Nanobody mutations at an interface with the molybdopterin synthase sulfur carrier subunit

The target was the bacterial molybdopterin synthase sulfur carrier subunit, a small protein that supplies sulfur for molybdenum cofactor synthesis. The site comprised a strand, the loop following it and a neighbouring helix, where nonpolar side chains lay among charged ones.

Target sequence: MNLTIKYYAFLRDKAGVSSEVIDVDIRTAEELYNLLNEKYQFQIDKSQLRVAVNDEFVDFNTSLVGNDKVVFIPPVAGG

Starting nanobody sequence: DVQLQASGGGSVQAGGSLRLSCVASQNISRLNLIGWYRQVPGSQRERVALIFNGQIQYAGSVEGRFTISRDNAKNSIYLQMNNLKPEDSAVYYCRALRGSGYWGQGTQVTVSS

All structures and outcomes described here were computed, and none was tested in the laboratory. Residues were numbered sequentially along each chain, without an antibody numbering scheme.

In the starting model, binder residues Asn32, Leu33, Phe52 and Leu97 gathered around Leu35 of the target helix. Binder Tyr37 and Arg95 engaged target Glu38 on the same helix, while binder Arg30 and Arg98 paired with Asp25 in the target loop. Each step mutated the best design so far, termed the parent, and was compared with it.

Step 1 introduced N53Q in CDR2, and the predicted effect was neutral. Both Asn53 and its replacement formed a hydrogen bond to the backbone of Asp23 in the target strand. Glutamine offered the same amide on a longer side chain, and the extra reach apparently added little. The starting design remained the parent.

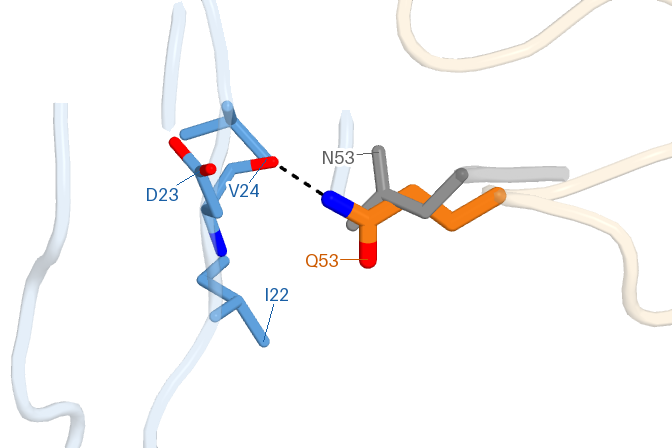
N53Q near target Ile22, Asp23 and Val24, with the old side chain in gray, the new one in orange and target residues in blue. Throughout, dashed lines are the polar contacts of just the one model drawn; the text follows the consensus of the predictions, so the two can differ.

Step 2 combined N32Q in CDR1 with F52M in CDR2 and was predicted to destabilize the complex. Binder Asn32 had rested against target Val24, Asp25 and Leu35 while hydrogen bonding to the Asp25 backbone, and binder Phe52 had covered target Leu35 and Lys39. The variant could not be placed reliably and was dropped. Either the longer amide or the loss of the rigid ring could have spoiled the fit.

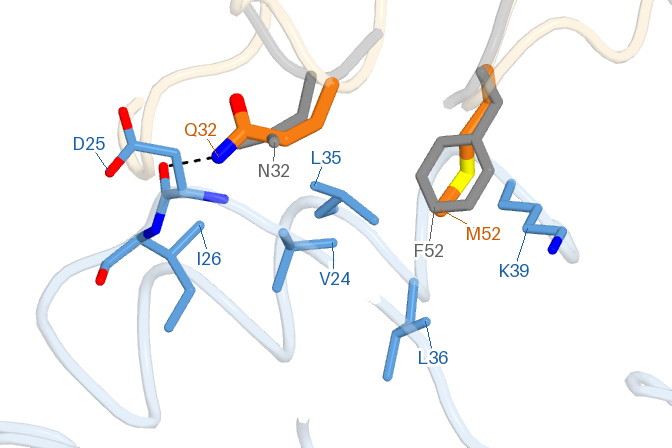
N32Q and F52M beside target Val24, Asp25, Leu35 and Lys39.

In step 3, the CDR1 mutant L33R was predicted to bind more weakly. Binder Leu33 had lain against Leu35, Glu38 and Lys39 of the target helix, whereas the arginine had no dependable position. Although two of those neighbours were charged, their carbon stems probably joined Leu35 in a surface better suited to leucine, which was retained.

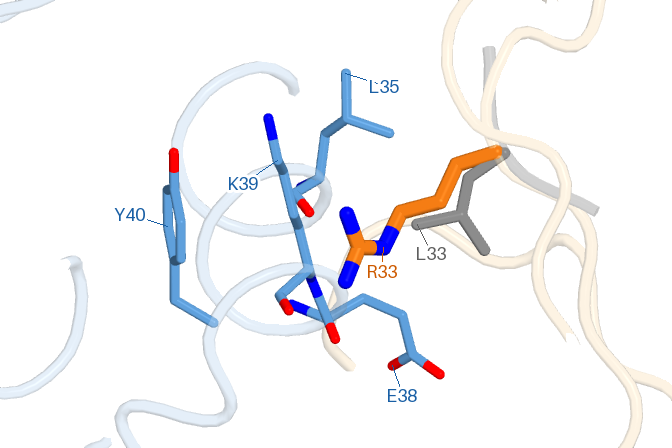
L33R overlaid on the parent's pose, with target Leu35, Glu38, Lys39 and Tyr40.

Step 4 paired N32I with the CDR3 mutation R98I, and the predicted effect was negative. Both original residues had hydrogen bonded to the backbone of target Asp25, and binder Arg98 had also formed a salt bridge with its carboxylate. Isoleucine side chains could supply neither interaction. That offered a plausible explanation, although the variant's placement was uncertain and the mutations were not separated. Neither was kept.

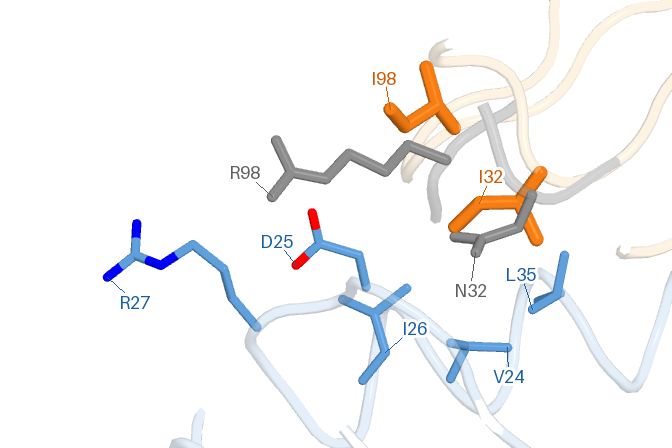
N32I and R98I near target Val24, Asp25, Arg27 and Leu35.

G99Q, made in CDR3 at step 5, was predicted to destabilize the complex. The backbone of binder Gly99 had formed a hydrogen bond with Asn34 in the target helix, and no trustworthy contacts emerged for the glutamine. Glycine may have allowed a loop shape or a close approach that a larger residue hindered. The parent was unchanged.

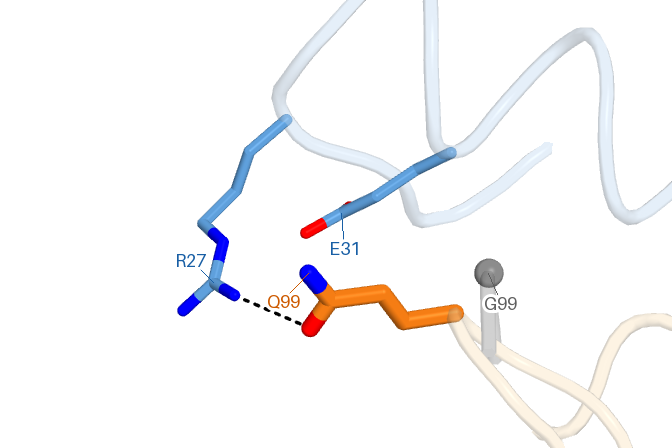
G99Q with target Arg27 and Glu31.

The step 6 variant carried N32I and G99H and was predicted to bind more weakly. It altered the binder residues that had hydrogen bonded to target Asp25 and Asn34, and its binding geometry was unresolved. The result was consistent with a preference for a small polar residue at position 32 and glycine at 99, but did not show which mattered more. The variant was discarded.

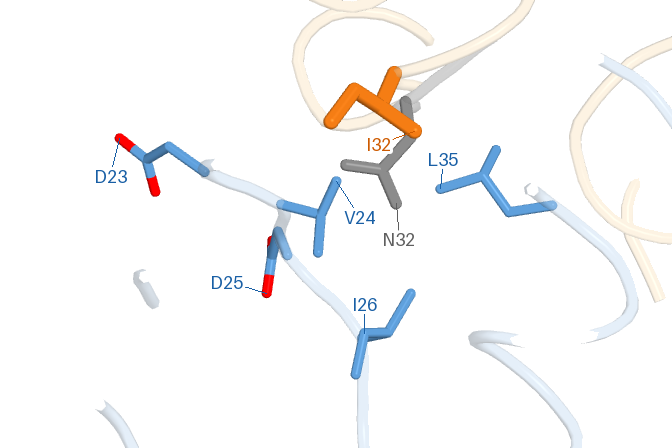
N32I superimposed on the parent's pose, near target Val24, Asp25 and Leu35.

Step 7 placed R30P and N32D in CDR1, leaving predicted binding about the same. Neither new residue held a steady contact, so binder Arg30's salt bridge to target Asp25 and the contacts of binder Asn32 disappeared, as did the salt bridge from binder Arg95 to target Glu38. However, binder Leu31 now lay against target Asp23 and Val24, and binder Phe52 also reached Val24. This new packing along the strand may have offset the losses. The pair was not adopted.

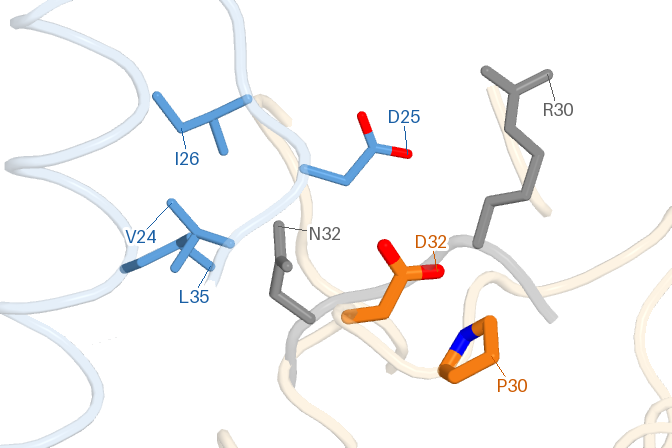
R30P and N32D beside target Val24, Asp25, Ile26 and Leu35.

For N32R with L97Q, in step 8, the predicted effect was negative. In the parent, Asn32 had fitted between the target's loop and helix, and Leu97 of CDR3 had contacted target Leu35 and Glu38. Neither replacement could be located with confidence. Arginine may have been too bulky for the first position, or glutamine too polar for the second, and both were set aside.

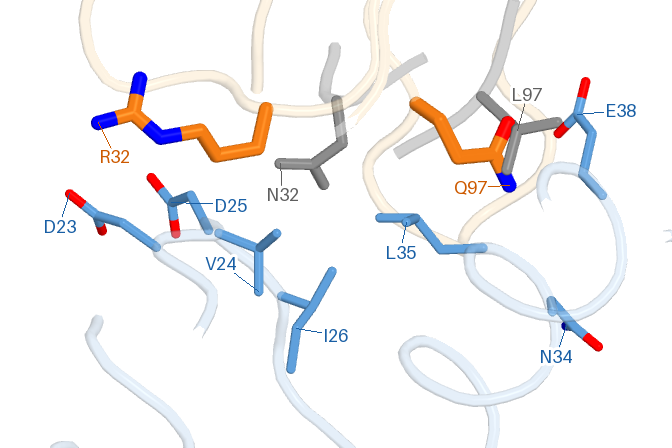
N32R and L97Q among target Val24, Asp25, Asn34, Leu35 and Glu38.

Step 9 combined N53Q and Q57E in CDR2 and was predicted to stabilize the complex. Binder Gln53 preserved the hydrogen bond to the backbone of target Asp23. Binder Gln57 had made no lasting contact, but Glu57 formed a salt bridge with target Lys39. Because N53Q alone had been neutral, the gain probably came from placing a negative charge beside that lysine. Both mutations passed into the new parent.

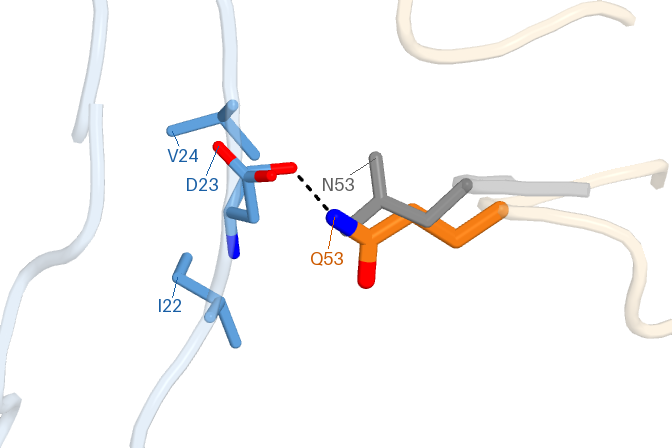
N53Q alongside target Ile22, Asp23 and Val24.

R30N and S100H, tested together in step 10, made no appreciable difference to predicted binding. Binder Arg30's salt bridge with target Asp25 gave way to a glancing contact from asparagine. In CDR3, His100 leaned on Glu31 of the target helix, whereas Ser100 had lacked a regular partner. The changes may have cancelled, or each may have mattered little, and neither was carried forward.

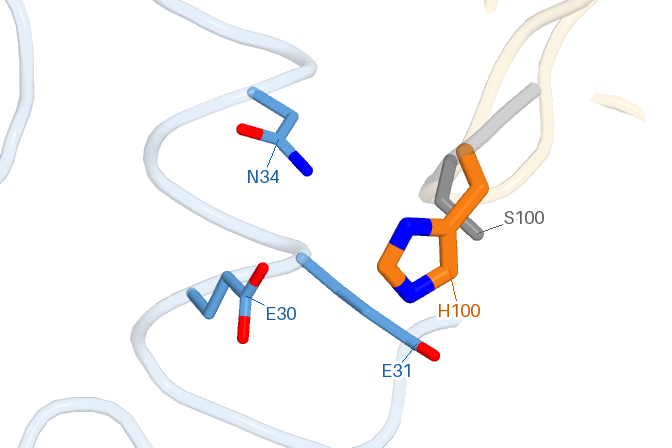
S100H near target Glu30, Glu31 and Asn34.

Step 11 introduced L33I and F52L, and the predicted effect was strongly negative. Binder Leu33 and Phe52 had both pressed against target Leu35 and Lys39, and the variant lacked a well-defined binding arrangement. Since both replacements were hydrophobic, the result suggested that shape mattered here as well. Branching nearer the backbone at 33, loss of the flat ring at 52, or both could have been responsible. The pair was rejected.

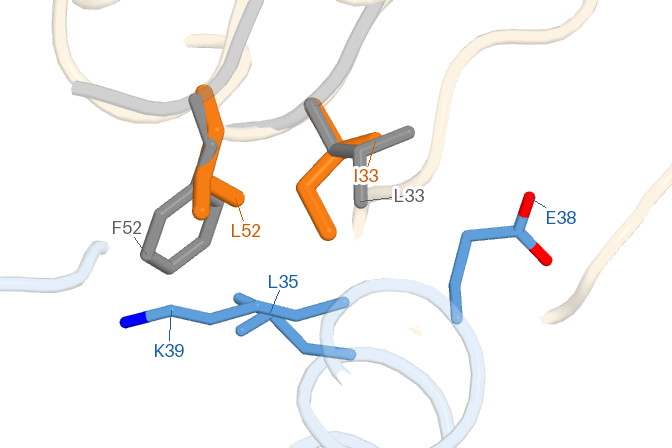
L33I and F52L facing target Leu35, Glu38 and Lys39.

With S100N, in step 12, the nanobody was predicted to bind about as tightly as the parent. Unlike the serine, binder Asn100 formed a hydrogen bond to target Asn34. Such a bond at the edge of the interface may have done little more than replace one to water. Ser100 stayed.

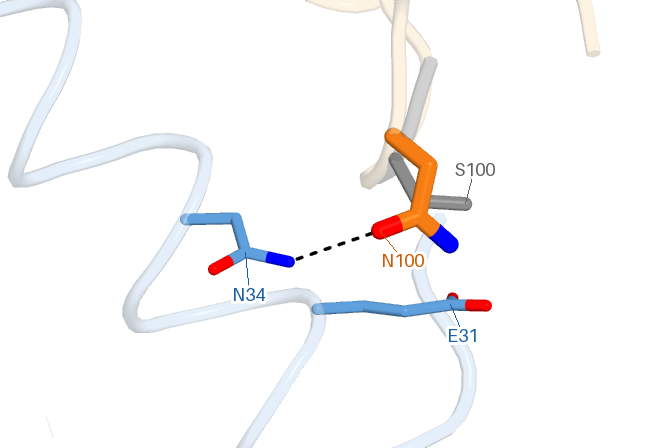
S100N with target Glu31 and Asn34.

L33K, in step 13, was predicted to destabilize the complex severely. Leucine's contacts with target Leu35, Glu38 and Lys39 had no reliable counterpart in the mutant. Lysine could in principle have paired with Glu38, but, as with arginine, the cost of burying a charge near Leu35 and Lys39 probably dominated. The mutation was dropped.

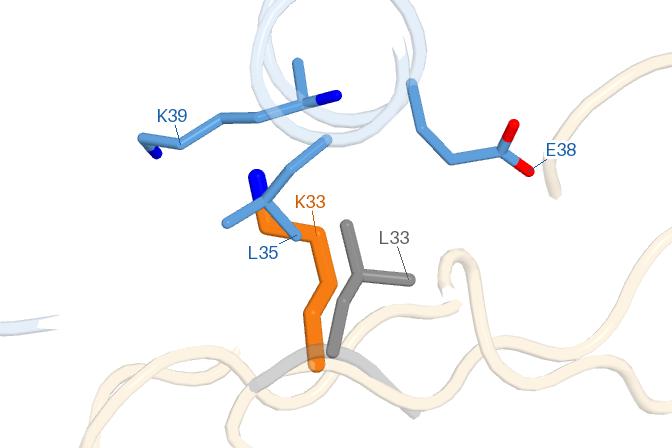
L33K laid onto the parent's pose, beside target Leu35, Glu38 and Lys39.

Step 14 tested R30S alone, with a neutral predicted effect. The short serine only grazed target Asp25, where binder Arg30 had made a salt bridge. Together with the proline and asparagine variants, this implied that the bridge contributed little, perhaps because binder Arg98 engaged the same aspartate. The parent kept Arg30.

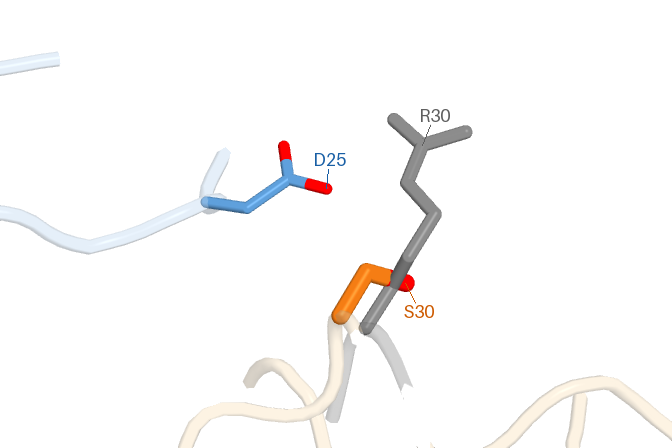
R30S next to target Asp25.

In step 15, the L33D mutant was predicted to bind far more weakly. Aspartate removed the nonpolar surface that had met target Leu35, Glu38 and Lys39, and its own position remained uncertain. Repulsion by Glu38 may have contributed, but charges of both signs had now fared poorly, making lost hydrophobic packing the simpler explanation. Leu33 was retained.

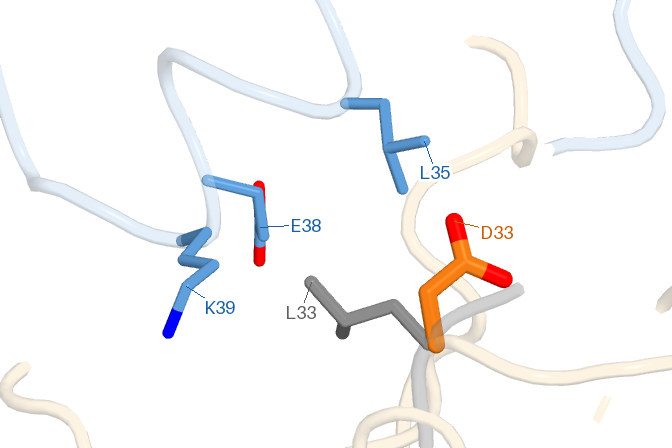
L33D overlaid on the parent's pose, near target Leu35, Glu38 and Lys39.

Step 16 joined Q53Y with the CDR3 mutation R95T and was predicted to destabilize the complex greatly. Binder Gln53 had hydrogen bonded to the backbone of target Asp23, while binder Arg95 had lain along target Glu38 and formed a salt bridge with it. No credible placement was found for the variant, which was discarded. Tyrosine may have crowded the strand, and threonine lacked arginine's reach and charge, but the two effects could not be separated.

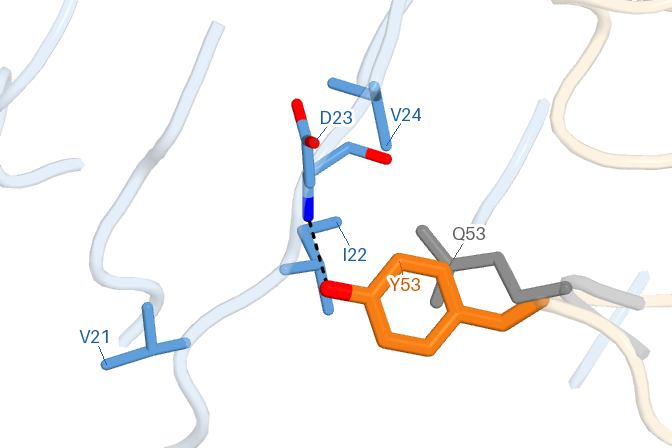
Q53Y beside target Val21, Ile22, Asp23 and Val24.

Step 17 introduced F52Y, and the predicted effect was positive. Binder Tyr52 covered target Leu35 and Lys39 just as phenylalanine had, so the contacts did not explain the gain. The ring may have preserved the packing while its hydroxyl better suited the partly polar surroundings. This variant became the parent.

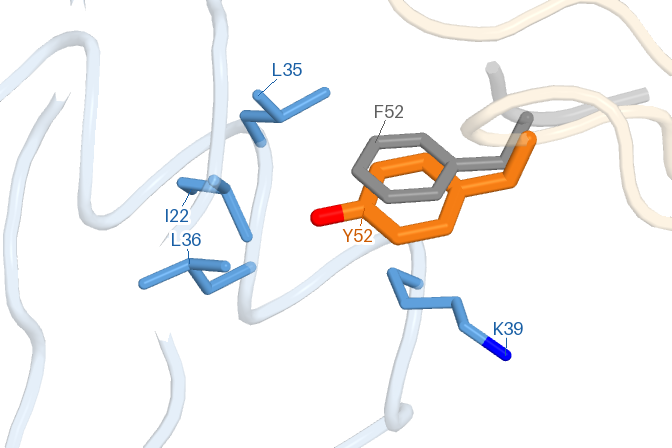
F52Y among target Ile22, Leu35, Leu36 and Lys39.

Y52R and R98L, combined in step 18, gave a design predicted to bind much more weakly. They removed the ring that had rested on target Leu35 and Lys39, along with binder Arg98's packing and salt bridge at target Asp25. The new contacts could not be established. A positive charge close to Lys39 and a nonpolar group facing Asp25 were both plausible liabilities, and neither mutation was kept.

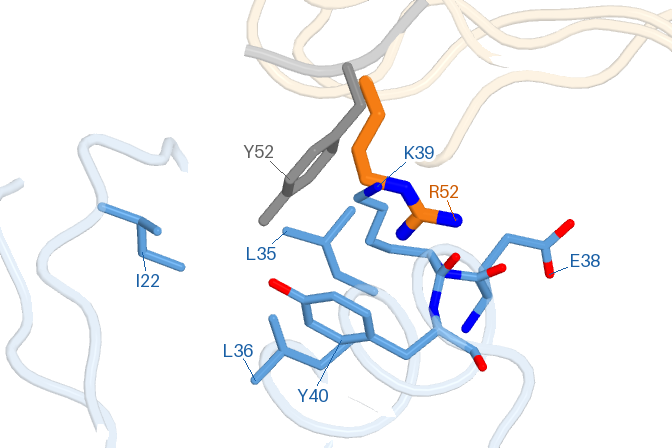
Y52R superimposed on the parent's pose, with target Ile22, Leu35, Glu38 and Lys39.

L97V, in step 19, was predicted to stabilize the complex substantially. Binder Leu97 had touched target Leu35 and Glu38, whereas the smaller valine touched only Leu35. Elsewhere, binder Gln53 gained packing against target Ile22, and the backbone of binder Gly99 lost its hydrogen bond to target Asn34. The shorter side chain may have let the nanobody settle more favorably against the strand, although the contacts alone did not account for so large a gain. The mutation was kept.

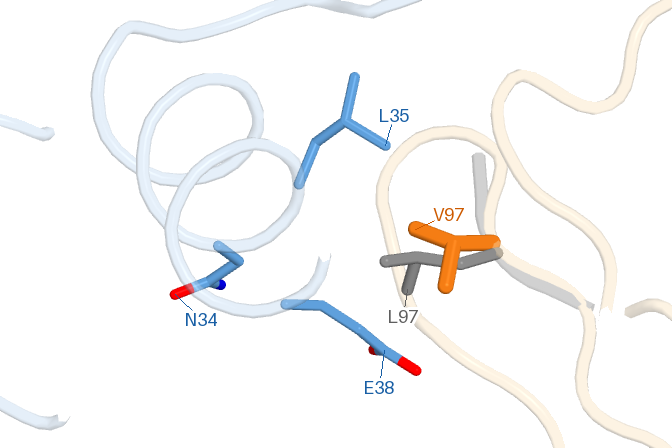
L97V beside target Asn34, Leu35 and Glu38.

The best design overall carried F52Y, N53Q, Q57E and L97V. It was predicted to bind far more tightly than the starting nanobody, and its interface was modelled with moderate confidence.

Final nanobody sequence: DVQLQASGGGSVQAGGSLRLSCVASQNISRLNLIGWYRQVPGSQRERVALIYQGQIEYAGSVEGRFTISRDNAKNSIYLQMNNLKPEDSAVYYCRAVRGSGYWGQGTQVTVSS

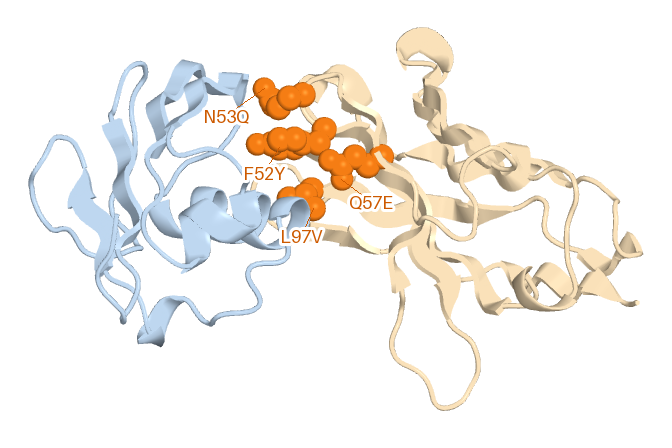
The whole final complex, with the target in pale blue, the binder in pale orange and the side chains changed by F52Y, N53Q, Q57E and L97V as orange spheres.

Taken together, the predictions favored a closely fitted nonpolar cluster around target Leu35, with leucine at binder position 33, an aromatic ring at 52, preferably tyrosine, and a compact valine at 97. Around this cluster they favored complementary charges, with binder Glu57 facing target Lys39 and binder Arg95 facing target Glu38. The binder's framework residues Tyr37 and Arg47 added hydrogen bonds to the helix but were never varied. Amides at binder positions 32 and 53 suited the target backbone at Asp25 and Asp23, respectively. Binder Arg98 remained against Asp25 in the final model, though without its earlier salt bridge.

Binder positions 30 and 100 tolerated the substitutions tried but offered no predicted gain. The predictions disfavored a charge of either sign at 33 and a large residue in place of Gly99. On the less direct evidence of paired mutations, they also argued against enlarging Asn32, making 97 polar, replacing Arg95 or Arg98, and removing the ring at 52.